The target is a SiaC family regulatory phosphoprotein domain-containing protein from Cytophagales, possibly just one domain of it.

Target sequence: MNSLYIDKETYTPFIHFNTTNNHFQISGESSSEDSNNFYNPVLTWLDNYLANDRRSIKFDIYISYYNTHSSQVVFQILDKMNSHAMKQHVSVDVNWHVGILDVDMKEDGEDFKEDFTALKFNILETQEA

The site combines a helical surface with the target's N-terminal loop and the strand that follows. The binder is a nanobody, numbered sequentially along its chain.

Starting nanobody: EVQLQASGGGLVQPGGSLRLSCAASGITSGIDLMSWYRQAPGKQREVVATIFSDGSIYYQDSVEGRFTISRDMAKNTVYLQMNSLKPEDTAVYFCNALRVTGSTANYWGQGTQVTVSS

Computed backbone of the complex, before any changes:
């Protein structure tokens, strides 16, 4: 299955789900008003990939900001990952990267960690210059 | 205008067979995969079978050996032959086509009801 690669745009993040090494990345801002159209191919890609793949996944998330709809989609992505970890008995390591001053994103990361207990969910803080 | 037209659903007894069709129109660019999904009442939609552009095929474990996905490239049509049907196969079945090479595109057909009961 081909890797999913989406260039960053002003209101949509960079996405690279690399099928060679099973390293998945989302980075940037997710604030588009048309986020359904952006994320629906991502969710469909995940459905097909996770159905076929049995290897461990490393998932790095560097979201600097997201609107309400994007946060709901992130929840759906993590729910698919959590179900995959339970069903296939594979390790899914999620690294939630936040700026040390970003209290709101830290709180969201803690909430996701509590919701998705089958994931190895790590909250990693980045020191600001 | 892109359309995926799913058909072939119906009511059948356990052990019976159905053949679903998904005719695609308006797709002129490459498609990376075409899939059948199903959604049972109160459950999340799940992928059942996928045929990839290179001809490789995936089946969900619960249907492997009973269902066969195939395509007719001349008609841009994907089929799902469903044999030895069980009550747990009861769901709305959807076809999907996805492109991720180049620009992304994701197309969904309307569902077709499959009901397996005595």
């Amino acid at each position: 299955m081909n890797s999913l690669y989406i260039d960053k745009e002003t209101y949509t993040p960079f996405i690279h789900f690399n099928t060679t090494n099973n390293h998945f990345q989302i980075s940037g801002e997710s604030s588009s008003e048309d986020s359904n159209n952006f994320y629906n191919p991502v969710l469909t890609w995940l459905d097909n990939y996770l159905a076929n793949d049995r290897r461990s996944i490393k998932f790095d998330i560097y979201i600097s900001y997201y609107n309400t709809h994007s946060s709901q989609v992130v929840f759906q992505i993590l729910d698919k990952m959590n179900s995959h970890a339970m069903k296939q008995h594979v390790s899914v390591d999620v690294n939630w990267h936040v700026g040390i001053l970003d209290v709101d994103m830290k709180e969201d990361g803690e909430d996701f960690k509590e919701d998705f207990t089958a994931l190895k969910f790590n909250i990693l803080e980045t020191q600001e210059a | 205008e892109v359309q995926l037209q799913a058909s072939g659903g119906g009511l059948v007894q356990p052990g019976g067979s159905l053949r679903l069709s998904c005719a695609a129109s308006g797709i002129t660019s490459g498609i990376d995969l075409m899939s059948w999904y199903r959604q049972a009442p109160g459950k999340q939609r799940e992928v059942v079978a996928t045929i990839f552009s290179d001809g490789s095929i995936y089946y969900q474990d619960s249907v492997e050996g009973r269902f066969t996905i195939s395509r007719d490239m001349a008609k841009n049509t994907v089929y799902l032959q469903m044999n030895s049907l069980k009550p747990e196969d009861t769901a709305v079945y959807f076809c999907n086509a996805l492109r991720v090479t180049g620009s992304t595109a994701n197309y969904w057909g309307q569902g077709t009801q499959v009901t397996v009961s005595s």

All structures and changes in binding described here are computed, and none has been checked by measurement. Each round mutates the incumbent, the best design so far, and is judged against it.

## Round 1: D32G+N106M

The binder's D32, in CDR1, hydrogen-bonds to target N2. Its N106, in CDR3, rests on target P41 and T44 and hydrogen-bonds to T44 and the N40 backbone. Mutating both is predicted to impair binding severely, and no reliable pose emerges. Neither new side chain can hydrogen-bond, a plausible cause, though their effects cannot be separated.

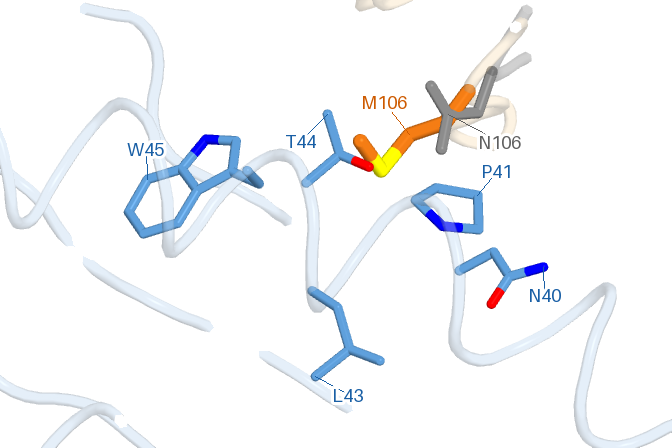
N106M overlaid on the earlier pose near target N40, P41 and T44, with the old side chain gray, the new one orange and target residues blue. These views use one predicted model apiece and draw its polar contacts as dashes; the text goes by what most predictions agree on, which may be fewer bonds.

## Round 2: L33R

L33 in CDR1 lies against target N48. With arginine here, the nanobody is expected to be a much weaker binder. The complex cannot be modelled with confidence; perhaps a long, charged side chain fits poorly where leucine sat.

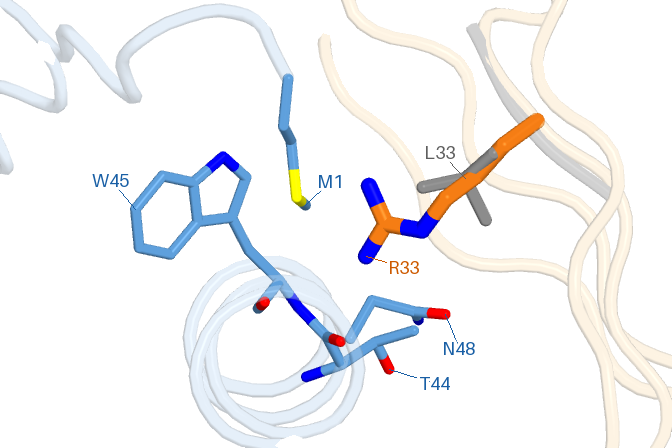
L33R overlaid on the earlier pose, near target M1, W45 and N48.

## Round 3: L98I

L98 in CDR3 nestles against target P41, T44 and W45. Swapping it for its isomer is predicted to be very harmful, leaving no dependable pose. Isoleucine is similarly hydrophobic but branches nearer the backbone, so shape probably matters here.

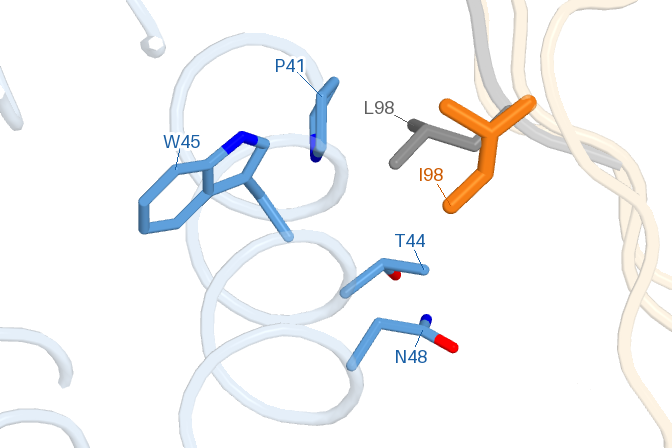
L98I overlaid on the earlier pose, near target P41, T44 and W45.

## Round 4: T104V

T104 in CDR3 touches target I6 and P41. Valine is predicted to improve binding, and this variant becomes the incumbent. The contacts stay the same, but a methyl replaces the hydroxyl, which likely suits these nonpolar neighbors better.

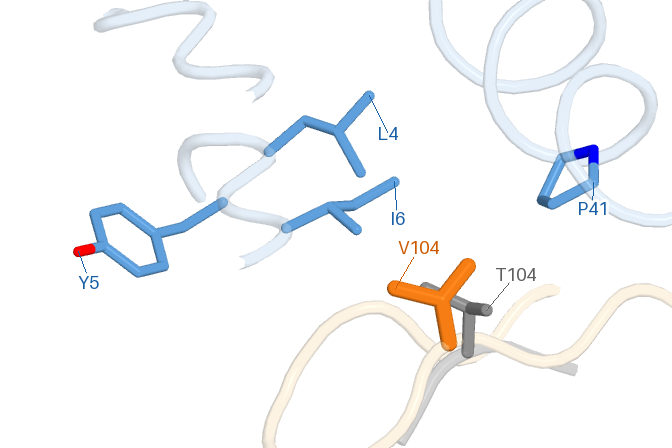
T104V beside target L4, I6 and P41.

## Round 5: N96K

N96 in CDR3 only grazes target T44. Lysine is predicted to impair binding greatly, and no credible pose is found. So faint a contact explains little, though there may be no room for a longer, charged residue.

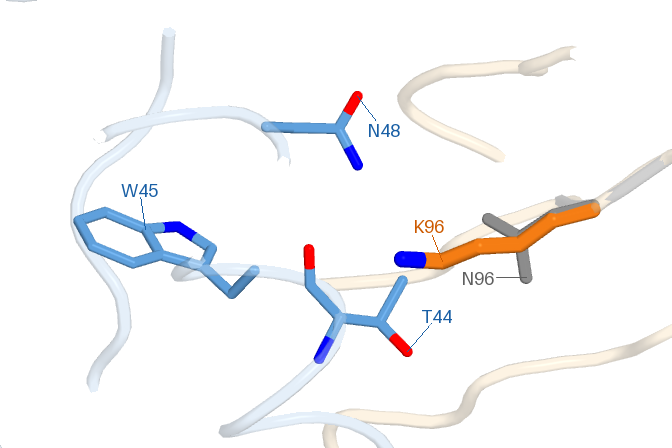
N96K overlaid on the earlier pose, near target T44, W45 and N48.

## Round 6: Y58F+V104T

Y58 in CDR2 leans on target A51 and N52, while V104 meets target I6 and P41. The double mutant is expected to be a weaker binder, although both positions keep their partners. Undoing round 4 could account for this, leaving the effect of Y58F unclear.

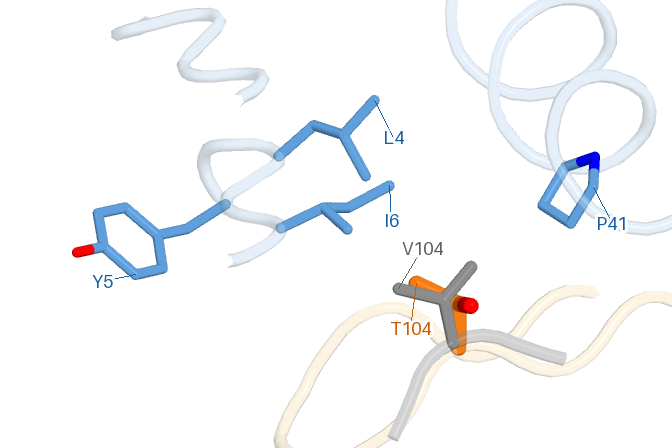
V104T beside target L4, I6 and P41.

## Round 7: L33M+F52L

In the incumbent, L33 contacts target M1 and N48, and F52 in CDR2 lies against M1. This pair of mutations is predicted to be very harmful. Methionine retains both partners, but L52 scarcely reaches the target's M1. Losing the aromatic ring may contribute, as may the more flexible residue at 33.

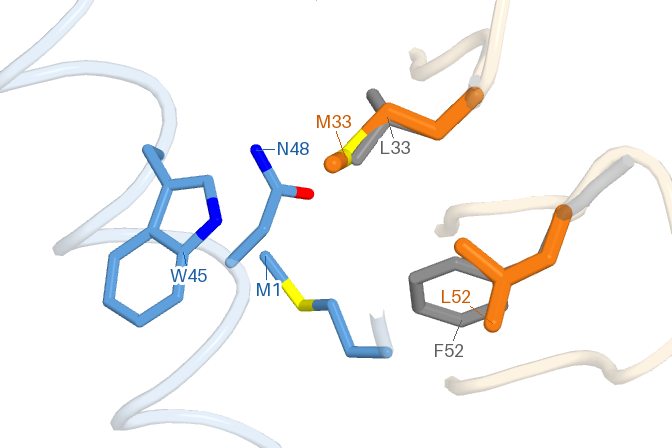
L33M+F52L with target M1, W45 and N48.

## Round 8: L98F+N106D

L98 sits against target P41, T44 and W45, and N106 hydrogen-bonds to target N40 and T44. Together, the mutations are predicted to impair binding. F98 additionally reaches target M1, while D106 keeps the T44 bond but loses the one to N40. Elsewhere, the binder's D32, F52 and V104 lose hold of target N2, M1 and I6, respectively. The bulkier ring may disturb the fit, or aspartate may miss asparagine's hydrogen-bond donor.

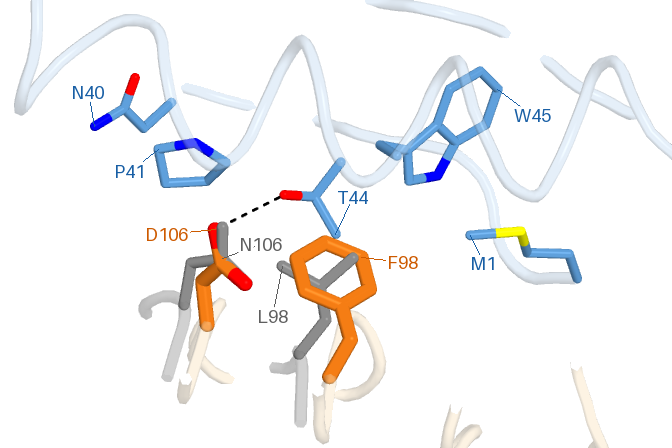
L98F+N106D with target M1, N40, P41, T44 and W45.

## Round 9: L33Y

Tyrosine replaces the leucine touching target M1 and N48. A much weaker binder is expected. Y33 keeps M1 and hydrogen-bonds to the target's N2 backbone, but gives up N48, and binder T101 loses its own bond to N2. The new bond apparently cannot offset the disruption caused by a larger side chain.

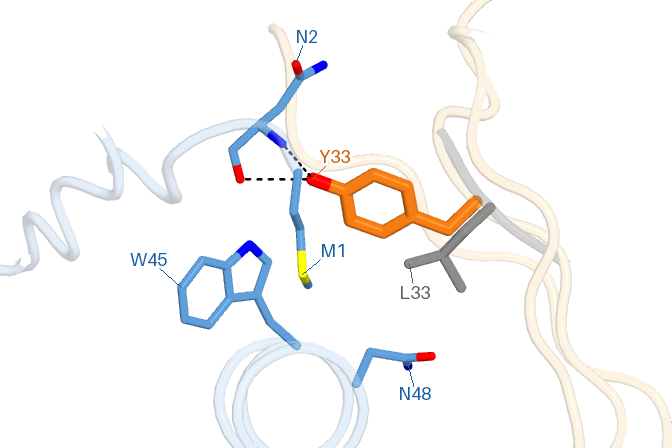
L33Y with target M1, N2, W45 and N48.

## Round 10: F52Y

This mutation adds a hydroxyl to the ring resting on target M1. It is predicted to be harmless but no help, so the incumbent stays. Y52 retains M1 and hydrogen-bonds to target N52 and the N48 backbone. Those bonds may merely repay the cost of stripping water from the polar groups.

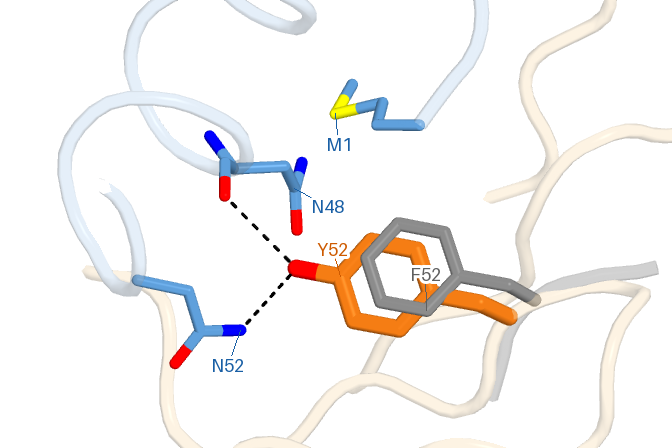
F52Y with target M1, N48 and N52.

## Round 11: L98I

The leucine against target P41, T44 and W45 again becomes isoleucine, now with V104 present. The mutation is predicted to impair binding severely. As in round 3, no trustworthy pose results, which reinforces the inference about shape.

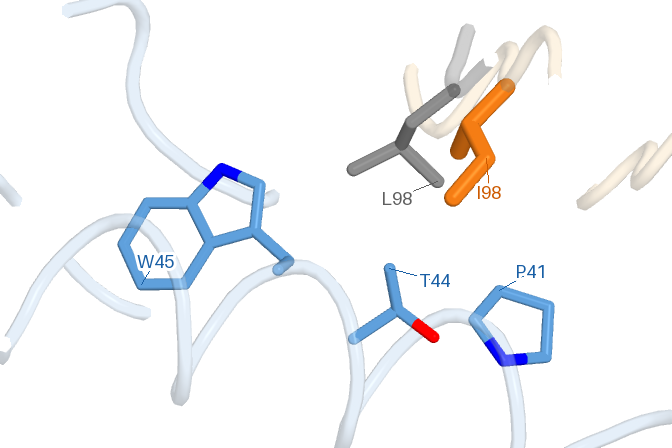
L98I near target P41, T44 and W45.

## Round 12: Y58I+V100N

Y58 contacts target A51 and N52, and V100 in CDR3 contacts target L4 and W45. The variant is expected to be a stronger binder and takes over as incumbent.

I58 now lies on target N48 and N52, while N100 trades valine's packing for a hydrogen bond to the target's S3 backbone. Binder N106 gains packing against target N40, and framework W108 against target T44. Meanwhile, binder L98 leaves T44 and T101 loses its bond to target N2. The gain may come from this resettling, and neither mutation can be credited alone.

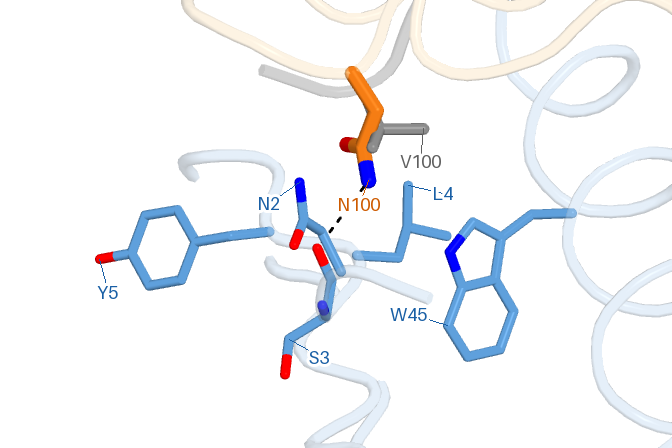
V100N near target S3, L4 and W45.

## Round 13: N100Y+N106S

N100 bonds to the target's S3 backbone, while N106 packs against target N40, P41 and T44 and bonds to N40 and T44. Changing both is predicted to be helpful, and both are carried forward.

Y100 spreads across target M1, N2 and W45. S106 still touches N40 and P41 but makes no hydrogen bonds to the target, and binder I58 slips off target N48. The ring's broad packing plausibly outweighs the lost bonds, though serine may also contribute.

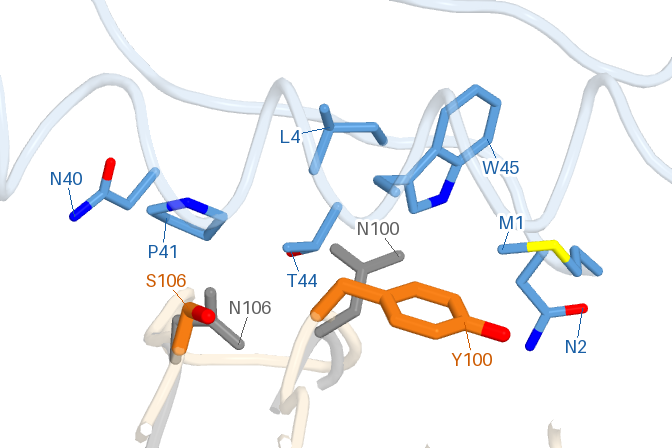
N100Y+N106S with target M1, N2, N40, P41 and W45.

## Round 14: T28I

T28 in CDR1 has no lasting contact with the target. Isoleucine is predicted to leave binding essentially unchanged, and is not kept. It finds no steady partner either, presumably because this position lies outside the interface.

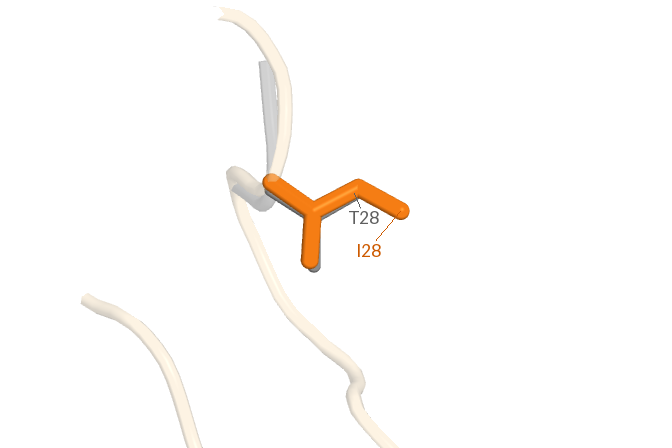
T28I, with no target residue close enough to be drawn.

## Round 15: F52L+S106G

F52 rests on target M1, and S106 on target N40 and P41. These mutations are predicted to impair binding sharply. L52 still meets M1, but G106 has no stable contact and the pose shifts. The binder's framework Y37 moves from target D47 to N40 and T44, and L33 leaves target N48. Trimming side chains on both flanks may remove the support that held the nanobody in place.

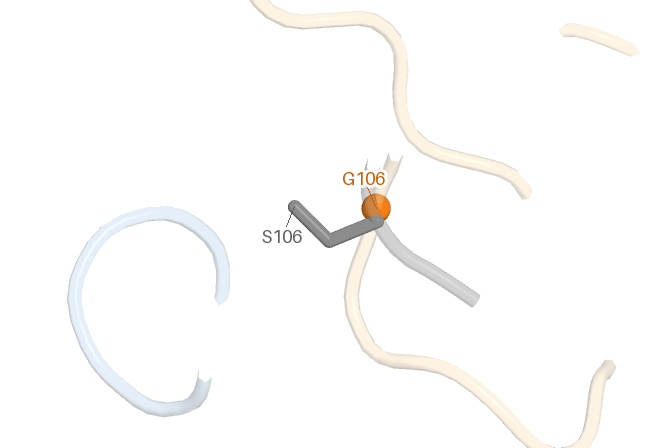
S106G, with the old binder overlaid on the new pose and no target residue close enough to be drawn.

## Round 16: L33I+Y100F

L33 touches target N48, and Y100 covers target M1, N2 and W45. Here the nanobody is expected to be a weaker binder. F100 keeps the same partners and I33 adds M1, so the contacts do not explain the decline. Either the altered branching or the missing hydroxyl could be responsible.

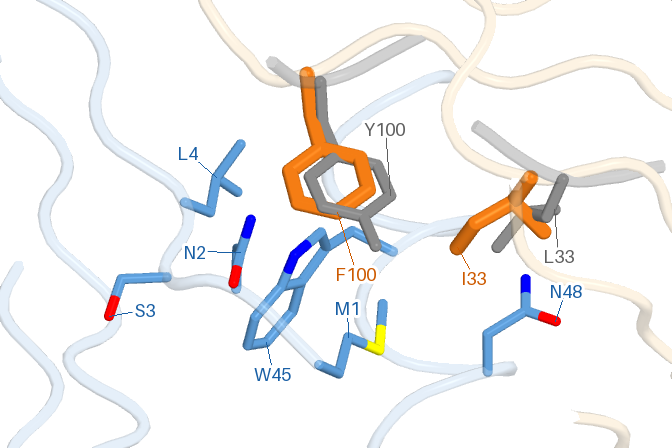
L33I+Y100F with target M1, N2, W45 and N48.

## Round 17: F52I+L98M

F52 lies against target M1, and L98 against target P41 and W45. The combination is predicted to be very harmful. I52 only brushes M1, which binder L33 now touches. M98 adds target T44, but binder W108 loses it. Poorer cover of M1 and a changed shape at 98 are both plausible causes.

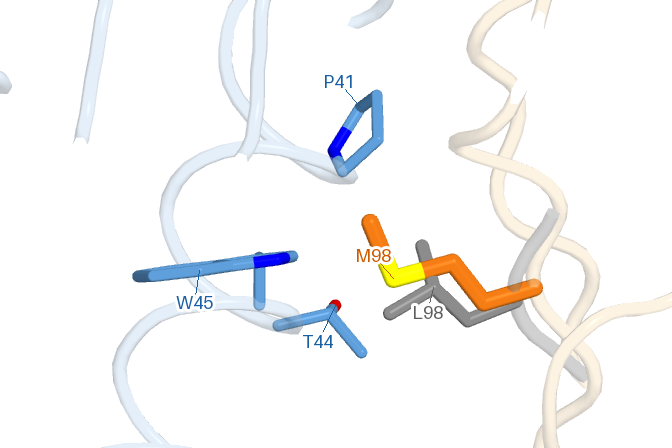
L98M beside target P41, T44 and W45.

## Round 18: Y100H

Histidine replaces the tyrosine spanning target M1, N2 and W45. The change is predicted to impair binding. H100 loses M1 and only skims target N2, S3, L4 and W45, suggesting that its smaller, more polar ring fills this space less well.

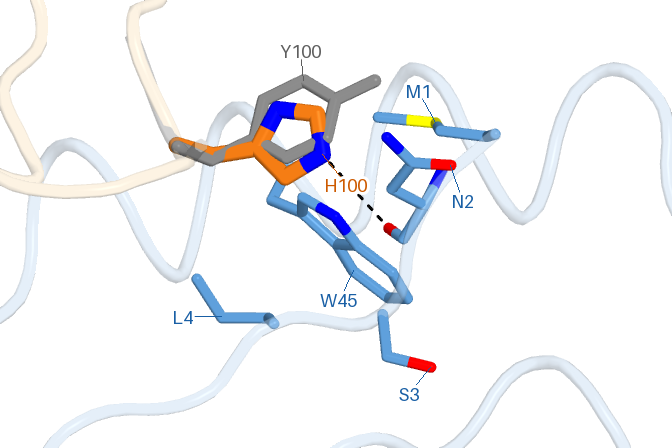
Y100H near target M1, N2, S3, L4 and W45.

## The final design and its lessons

The best design is the incumbent from round 13, which differs from the start by Y58I+V100Y+T104V+N106S. It has a confidently modelled interface and is expected to be a much stronger binder than the starting nanobody.

Final sequence: EVQLQASGGGLVQPGGSLRLSCAASGITSGIDLMSWYRQAPGKQREVVATIFSDGSIIYQDSVEGRFTISRDMAKNTVYLQMNSLKPEDTAVYFCNALRYTGSVASYWGQGTQVTVSS

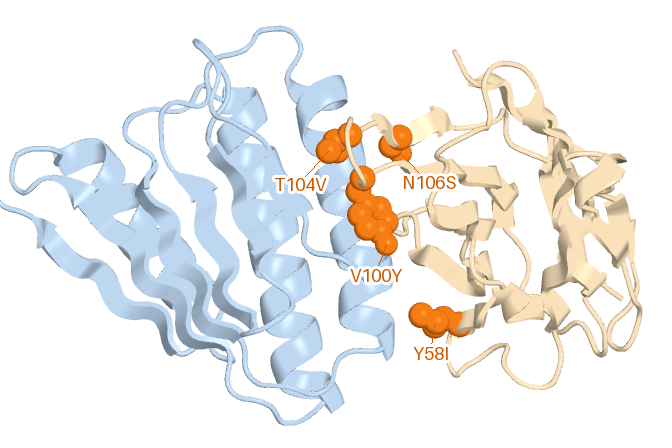
The final complex, with the target pale blue, the binder pale orange and side chains that differ from the start as orange spheres.

The predictions favor well-fitted packing over the target's N-terminus and the neighboring helix. On the binder, that means leucine at 98 against target P41 and W45, nonpolar valine at 104 against L4, I6 and P41, and tyrosine at 100 across M1, N2 and W45. Position 52 does best with an aromatic ring on target M1, either phenylalanine or tyrosine, and position 33 with leucine against target N48.

Isoleucine at 58, on target N52, and serine at 106, on target N40 and P41, also belong to the favored design, though neither was tested alone. The binder's Y37 and T50, never mutated, supply hydrogen bonds to target D47 and N48, while its V47 and W108 rest on D47 and T44.

The predictions argue against long, charged residues at binder positions 33 and 96, tyrosine at 33, isoleucine at 98 and histidine at 100. Every other replacement of L33 or L98, and every aliphatic residue at 52, also fared poorly, though always alongside a second mutation. Extra hydrogen bonds alone bring no predicted gain in these rounds, where side-chain shape appears to matter more.